# Single-residue changes in a nanobody against a GIY-YIG nuclease family protein

A methionine in one of the target's helices lay at the heart of the modeled site, touched by both CDR2 and CDR3 of the starting nanobody. The target was a GIY-YIG nuclease family protein from an unclassified Methyloligella, possibly a single domain of it. All structures and binding outcomes were computed, and none was tested experimentally.

Target sequence: MSGGWVYVLTNKPNGILYTGVTADLSRRVWQHRSGLSAYFTKRYSLNRLVWCEFHESIEAAIQKERNMKHWPRTWKVRLVLAMNPDWDDLYETINQ

Starting nanobody: EVQLVESGGGLVQAGGSLRLSCVASGITIDRASMAWYRQPPGNERDWVATITVGITIYADSVKGRFTVSRDNAKNTLYLQMNSLEPEDTATYYCWDITRDIWGQGTLVTVSS

This is the structural model for those sequences.
Amino acid sequence: MSGGWVYVLTNKPNGILYTGVTADLSRRVWQHRSGLSAYFTKRYSLNRLVWCEFHESIEAAIQKERNMKHWPRTWKVRLVLAMNPDWDDLYETINQ
Amino acid sequence: EVQLVESGGGLVQAGGSLRLSCVASGITIDRASMAWYRQPPGNERDWVATITVGITIYADSVKGRFTVSRDNAKNTLYLQMNSLEPEDTATYYCWDITRDIWGQGTLVTVSS
């Protein structure tokens, strides 16, 4: 798959938000949940996947992720609430 | 140019089933993040379900009774509603979350 995913992790509903990008969402989130992640996400237990967006091009996904890292928190929260108002852990529904 | 059009609503007795359709035109919904919302009479619009690539999630009130699917060949999003209850009475809307496009809604009335 030549596309990519932009995603948001949190530690709890409306908690600390981490934005990331990956070619393989299932594997990347599994790494976070298994403690095999970057220092920041491991230190704060950012294991709950609460938002994601697929882009046909990995380059587009990378650009979106860069943009989102500069967004105010309230803009990121709005994205999460639009897709996932209950802050469900989306990892439980990944089926690939 | 871009439209979402819901259909399939109607009157059904409690315990019955309906299948709602949301046909997209002017865009492809193949990998889009889409949602179903509903507005009960006299109430605010409530989230029902969301679908994206490989992920479906449902509000607690509809889990196990409603199923979202999409047919890429027909560019159509579906909501299969089973075991309907009078509390499911509402106008149902589909929403392309990324593009912020709503359909016009289709009314579902569930009689006891």
């Amino acid at each position: 798959m030549s596309g990519g995913w932009v995603y948001v992790l949190t530690n709890k509903p409306n908690g600390i938000l981490y934005t990331g990008v990956t070619a393989d969402l299932s594997r990347r989130v599994w790494q976070h949940r298994s403690g095999l992640s970057a220092y920041f996400t491991k230190r704060y237990s950012l294991n709950r996947l609460v938002w994601c967006e697929f882009h046909e091009s990995i380059e587009a996904a990378i650009q979106k992720e860069r943009n989102m890292k500069h967004w105010p928190r309230t803009w990121k929260v709005r994205l999460v609430l639009a897709m996932n108002p209950d802050w469900d852990d989306l990892y439980e529904t990944i089926n690939q | 140019e871009v439209q979402l059009v819901e259909s399939g609503g109607g009157l059904v007795q409690a315990g019955g089933s309906l299948r709602l359709s949301c046909v997209a035109s002017g865009i492809t919904i193949d990998r889009a993040s889409m949602a179903w919302y509903r507005q009960p009479p006299g109430n605010e619009r409530d989230w029902v379900a969301t679908i994206t690539v490989g992920i479906t999630i449902y509000a607690d009130s509809v889990k196990g009774r409603f199923t979202v699917s999409r047919d890429n060949a027909k560019n159509t999003l579906y909501l299969q509603m089973n075991s309907l209850e009078p509390e499911d009475t509402a106008t149902y809307y589909c929403w392309d979350i990324t593009r912020d496009i709503w359909g016009q809604g289709t009314l579902v009335t569930v009689s006891s």

Numbering is sequential along each chain and follows no antibody scheme. Each design was made from, and compared with, the baseline, the best design up to that point.

## G54H

Our calculations indicated that G54H disfavored complex formation. The CDR2 glycine had only grazed target T93 and I94, and the histidine design could not be placed reliably. Glycine may have allowed a close approach or a backbone turn that histidine could not match.

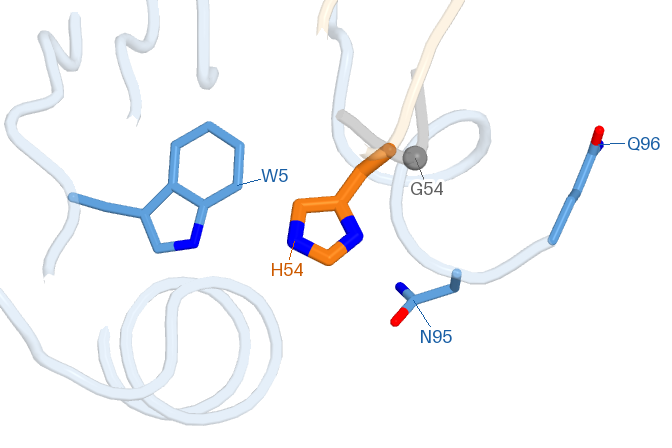
G54H near target W5, N95 and Q96, with the old side chain gray, the new one orange and target residues blue. The close-ups each come from a single predicted structure, whose polar contacts are dashed; only those that persist from model to model count as bonds in the text.

## R31L

With R31L, the predicted association was favored over the baseline. In CDR1, arginine had packed against target F54, whereas leucine lay against target E56. A compact nonpolar side chain may have settled here more easily than a long, charged one, though the contacts alone did not establish why. R31L was carried forward.

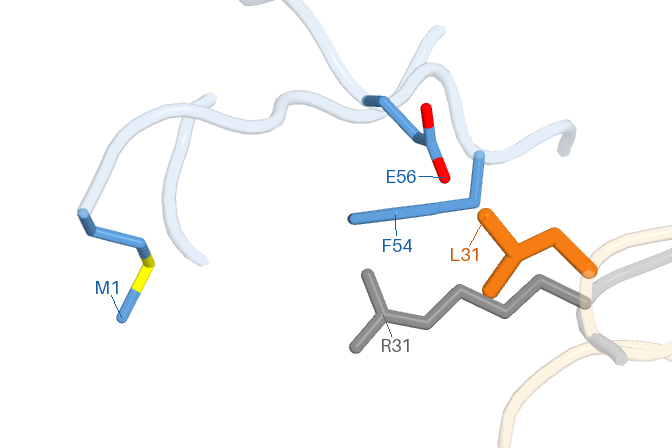
R31L with target M1, F54 and E56.

## V53F

When V53F was modeled, the complex was strongly destabilized. The CDR2 valine had rested on the target's aromatic strand residues W5 and F54, and phenylalanine yielded no dependable binding mode. This patch appeared to select for shape as well as hydrophobicity.

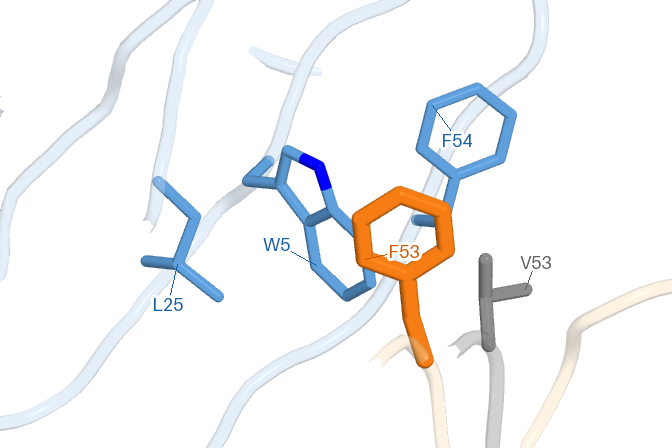
V53F overlaid on the earlier pose, with target W5, L25 and F54.

## G54S

Once G54S was made, the binder was expected to grip the target far more loosely than the baseline. Glycine's light touch on target T93 and I94 gave way to an uncertain placement. Even a small side chain was unfavorable, suggesting that the loop depended on glycine itself.

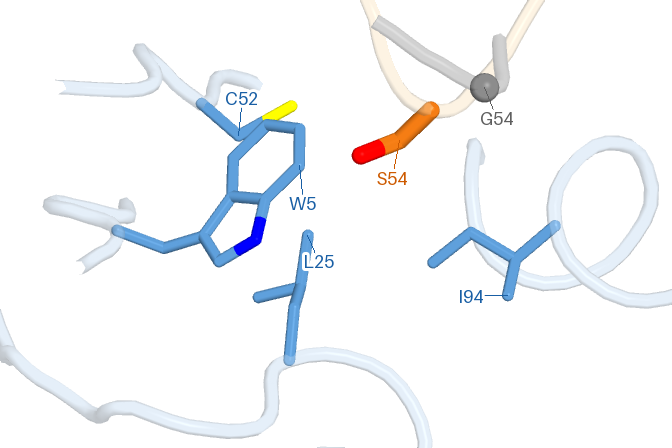
G54S overlaid on the earlier pose, with target W5, L25, C52 and I94.

## T52V

The T52V variant was predicted to bind much worse. This CDR2 threonine had packed against target M83, and the valine design found no clear orientation. Because the two side chains are similar in shape, threonine's hydroxyl may have supported the loop, although it formed no identified hydrogen bond with the target.

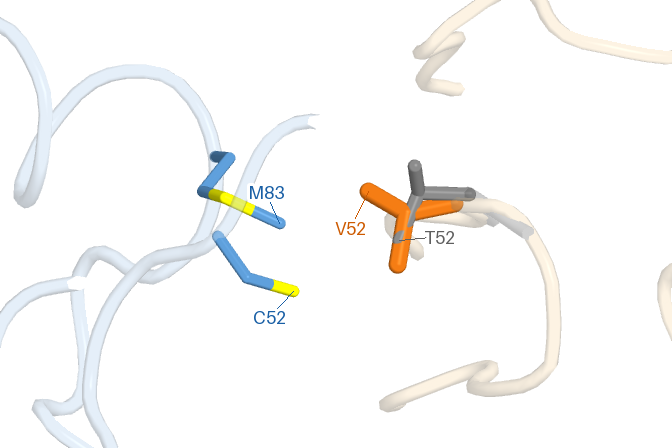
T52V overlaid on the earlier pose, with target C52 and M83.

## I57Y

For predicted binding, I57Y was very harmful. The CDR2 isoleucine had lain against target N84 and L90, but with tyrosine the complex was poorly defined. A broad, rigid ring probably fitted this surface less well than a branched aliphatic chain.

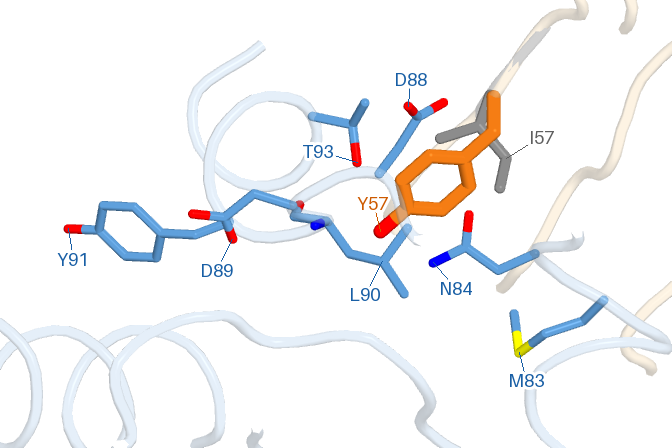
I57Y overlaid on the earlier pose, with target residues including M83, N84 and L90.

## V53L

Calculations indicated that V53L strongly disfavored complex formation. Valine's packing on target W5 and F54 was replaced by no trustworthy arrangement. Leucine is only one carbon larger but branches farther from the backbone, again suggesting a strict shape requirement.

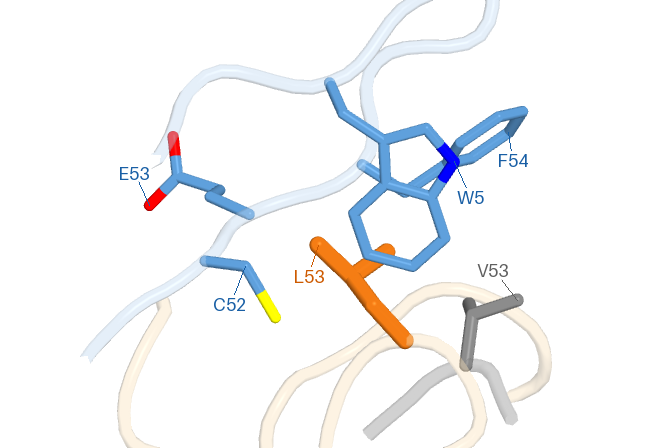
V53L overlaid on the earlier pose, with target W5, C52, E53 and F54.

## I57F

For the binder carrying I57F, the computed association was heavily disfavored relative to the baseline. Isoleucine had contacted target N84 and L90, while phenylalanine left the binding mode unresolved. Since phenylalanine lacks tyrosine's hydroxyl, the ring was the likelier problem in both designs.

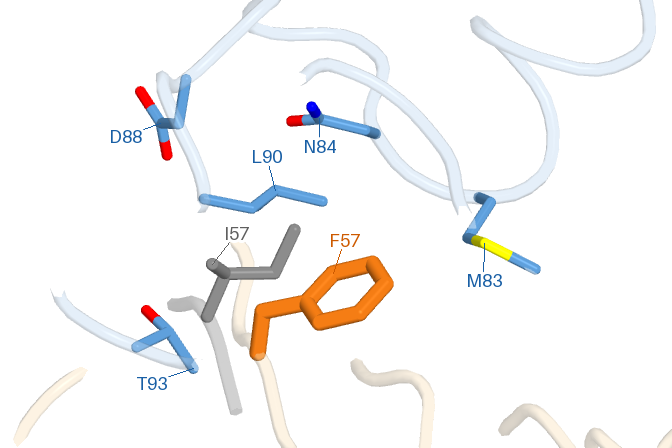
I57F with target M83, N84, D88, L90 and T93.

## G54L

Modeling G54L destabilized the complex severely. Where glycine had brushed target T93 and I94, leucine produced no credible placement. Aromatic, small polar and aliphatic replacements had all fared worse, consistent with a need for glycine's flexibility or minimal size.

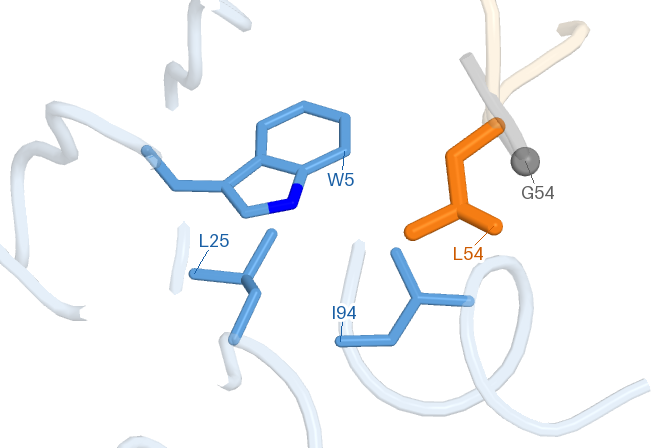
G54L with target W5, L25 and I94.

## V53A

With V53A, the binder was predicted to hold the target far less tightly, and its position became uncertain. Alanine lacks the two methyl groups with which valine presumably reached target W5 and F54. Both smaller and larger residues were therefore unfavorable, implying a close fit for valine.

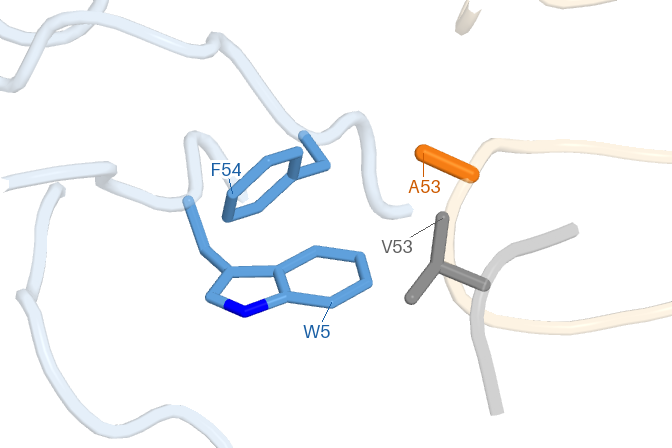
V53A with target W5 and F54.

## T52Y

The T52Y variant bound far worse in the model. Threonine had touched target M83, whereas tyrosine gave no well-defined complex. Tyrosine retains a hydroxyl but carries it on a bulky ring, so the position may have needed a compact side chain with its polar group near the backbone.

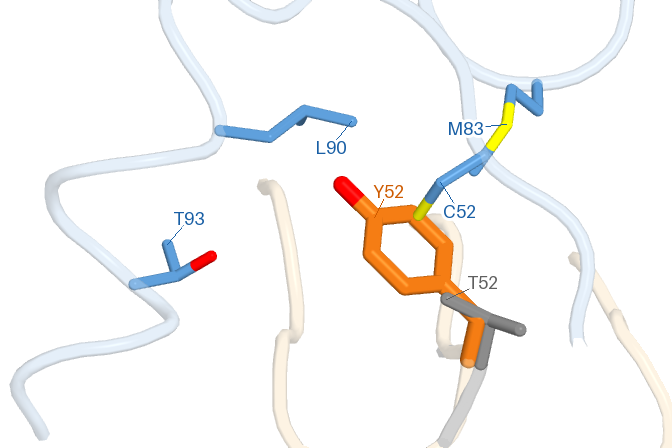
T52Y overlaid on the earlier pose, with target C52, M83, L90 and T93.

## R99N

R99N was beneficial for predicted binding. Neither arginine nor asparagine at this CDR3 position made a persistent contact with the target, so the contacts did not explain the gain. An indirect effect on loop conformation or charge was possible. The baseline became R31L/R99N.

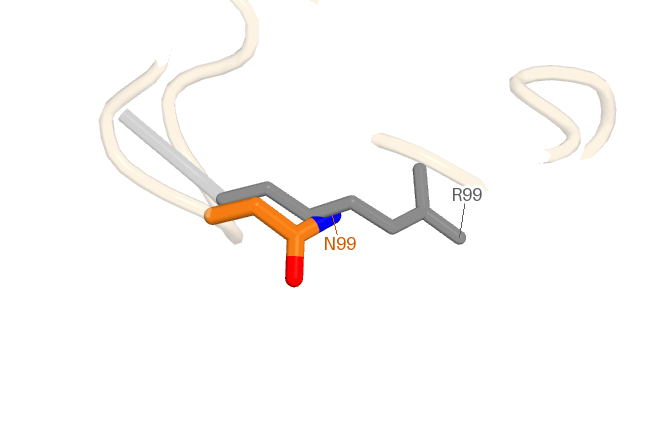
R99N, with no target residue close enough to be drawn.

## S33T

Our calculations indicated that S33T favored complex formation. The CDR1 serine had only skimmed target C52, whereas threonine packed against target M83. At the same time, binder T52 lost its contact with that methionine. Threonine's extra methyl group probably offered the nonpolar side chain a better surface. S33T joined the baseline.

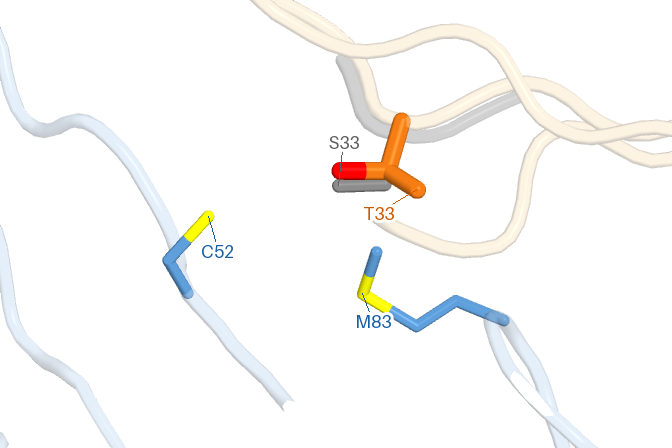
S33T with target C52 and M83.

## T33A

With T33A, the modeled association was strongly disfavored relative to the baseline. Alanine did not maintain threonine's contact with target M83, and binder Y37 lost a hydrogen bond to the backbone of target A82. Binder I55 gained contacts with target C52 and T93, but these evidently did not compensate. Like serine, alanine was probably too small to pack on the methionine.

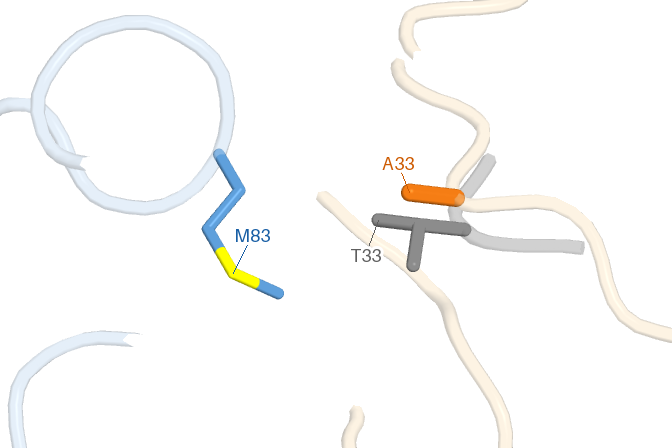
T33A with target M83.

## I55R

When I55R was modeled, the complex was greatly destabilized. The CDR2 isoleucine had packed on the target's helical residues L90 and I94, and the arginine design lacked a reliable orientation. These hydrocarbon side chains likely favored a nonpolar partner and could offer nothing to a charged group.

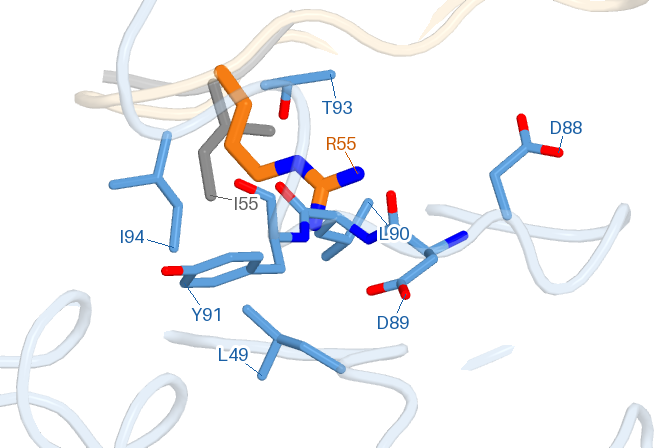
I55R overlaid on the earlier pose, with target residues including L90, T93 and I94.

## T50M

Once T50M was made, the binder was expected to grip much more weakly. This CDR2 threonine had both packed on target M83 and hydrogen-bonded to its backbone, while methionine left the complex ill-defined. The longer side chain lacks a hydroxyl and may have sacrificed the hydrogen bond while crowding the site.

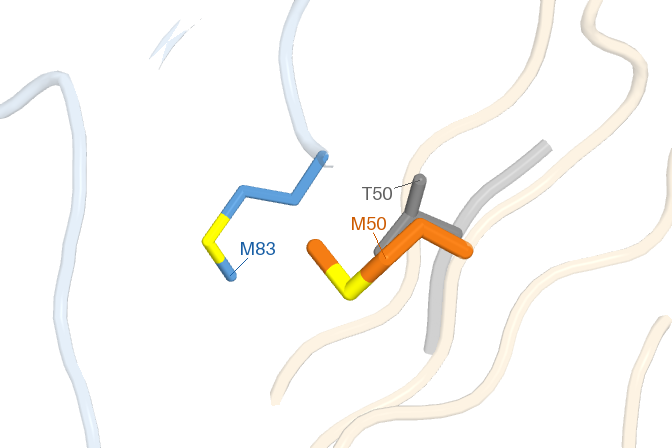
T50M with target M83.

## I55T

The I55T variant was predicted to bind far worse, with no convincing placement to replace isoleucine's packing on target L90 and I94. Threonine keeps the branching but is shorter and polar. Together with I55R, this suggested a need for a substantial hydrophobic side chain.

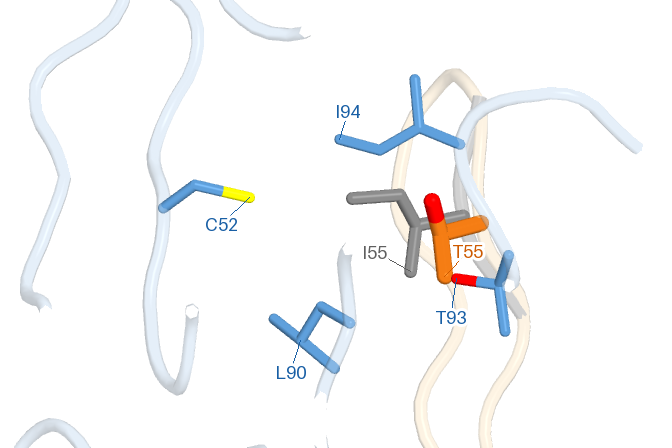
I55T overlaid on the earlier pose, with target C52, L90, T93 and I94.

## The final design and what the target favored

The best design was R31L/S33T/R99N. It was predicted to bind far better than the starting nanobody, and its interface was modeled with confidence.

Final sequence: EVQLVESGGGLVQAGGSLRLSCVASGITIDLATMAWYRQPPGNERDWVATITVGITIYADSVKGRFTVSRDNAKNTLYLQMNSLEPEDTATYYCWDITNDIWGQGTLVTVSS

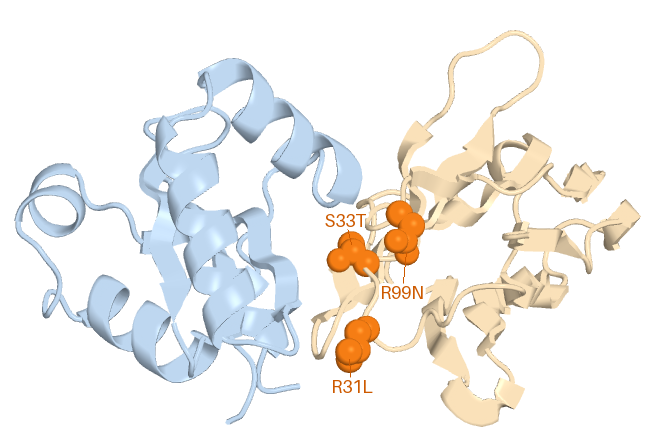
The final complex, with the target pale blue, the binder pale orange and the side chains that differ from the start as orange spheres.

The predictions favored a binder that surrounded target M83, using threonines at positions 33 and 50 and an isoleucine at 97. Binder T50 and Y37 supplied hydrogen bonds to the backbone of target M83 and A82, respectively. Binder W95 and I97 packed on target A82, and binder W47 on target P85 and D86, although Y37, W47, W95 and I97 were never varied.

Around this center, the predictions favored closely fitting aliphatic side chains: binder V53 on target W5 and F54, I55 on target L90 and I94, and I57 on target N84 and L90. Binder L31, which touched both target F54 and E56 in the final model, was preferred to arginine. Asparagine was preferred at binder position 99 for reasons that remained unclear.

Every change tried in CDR2 lowered predicted binding. The models thus favored keeping binder T50, T52 and G54 and avoiding a resized residue at 53, polar or charged residues at 55, and aromatic rings at 57. In CDR1, they disfavored side chains smaller than threonine at 33.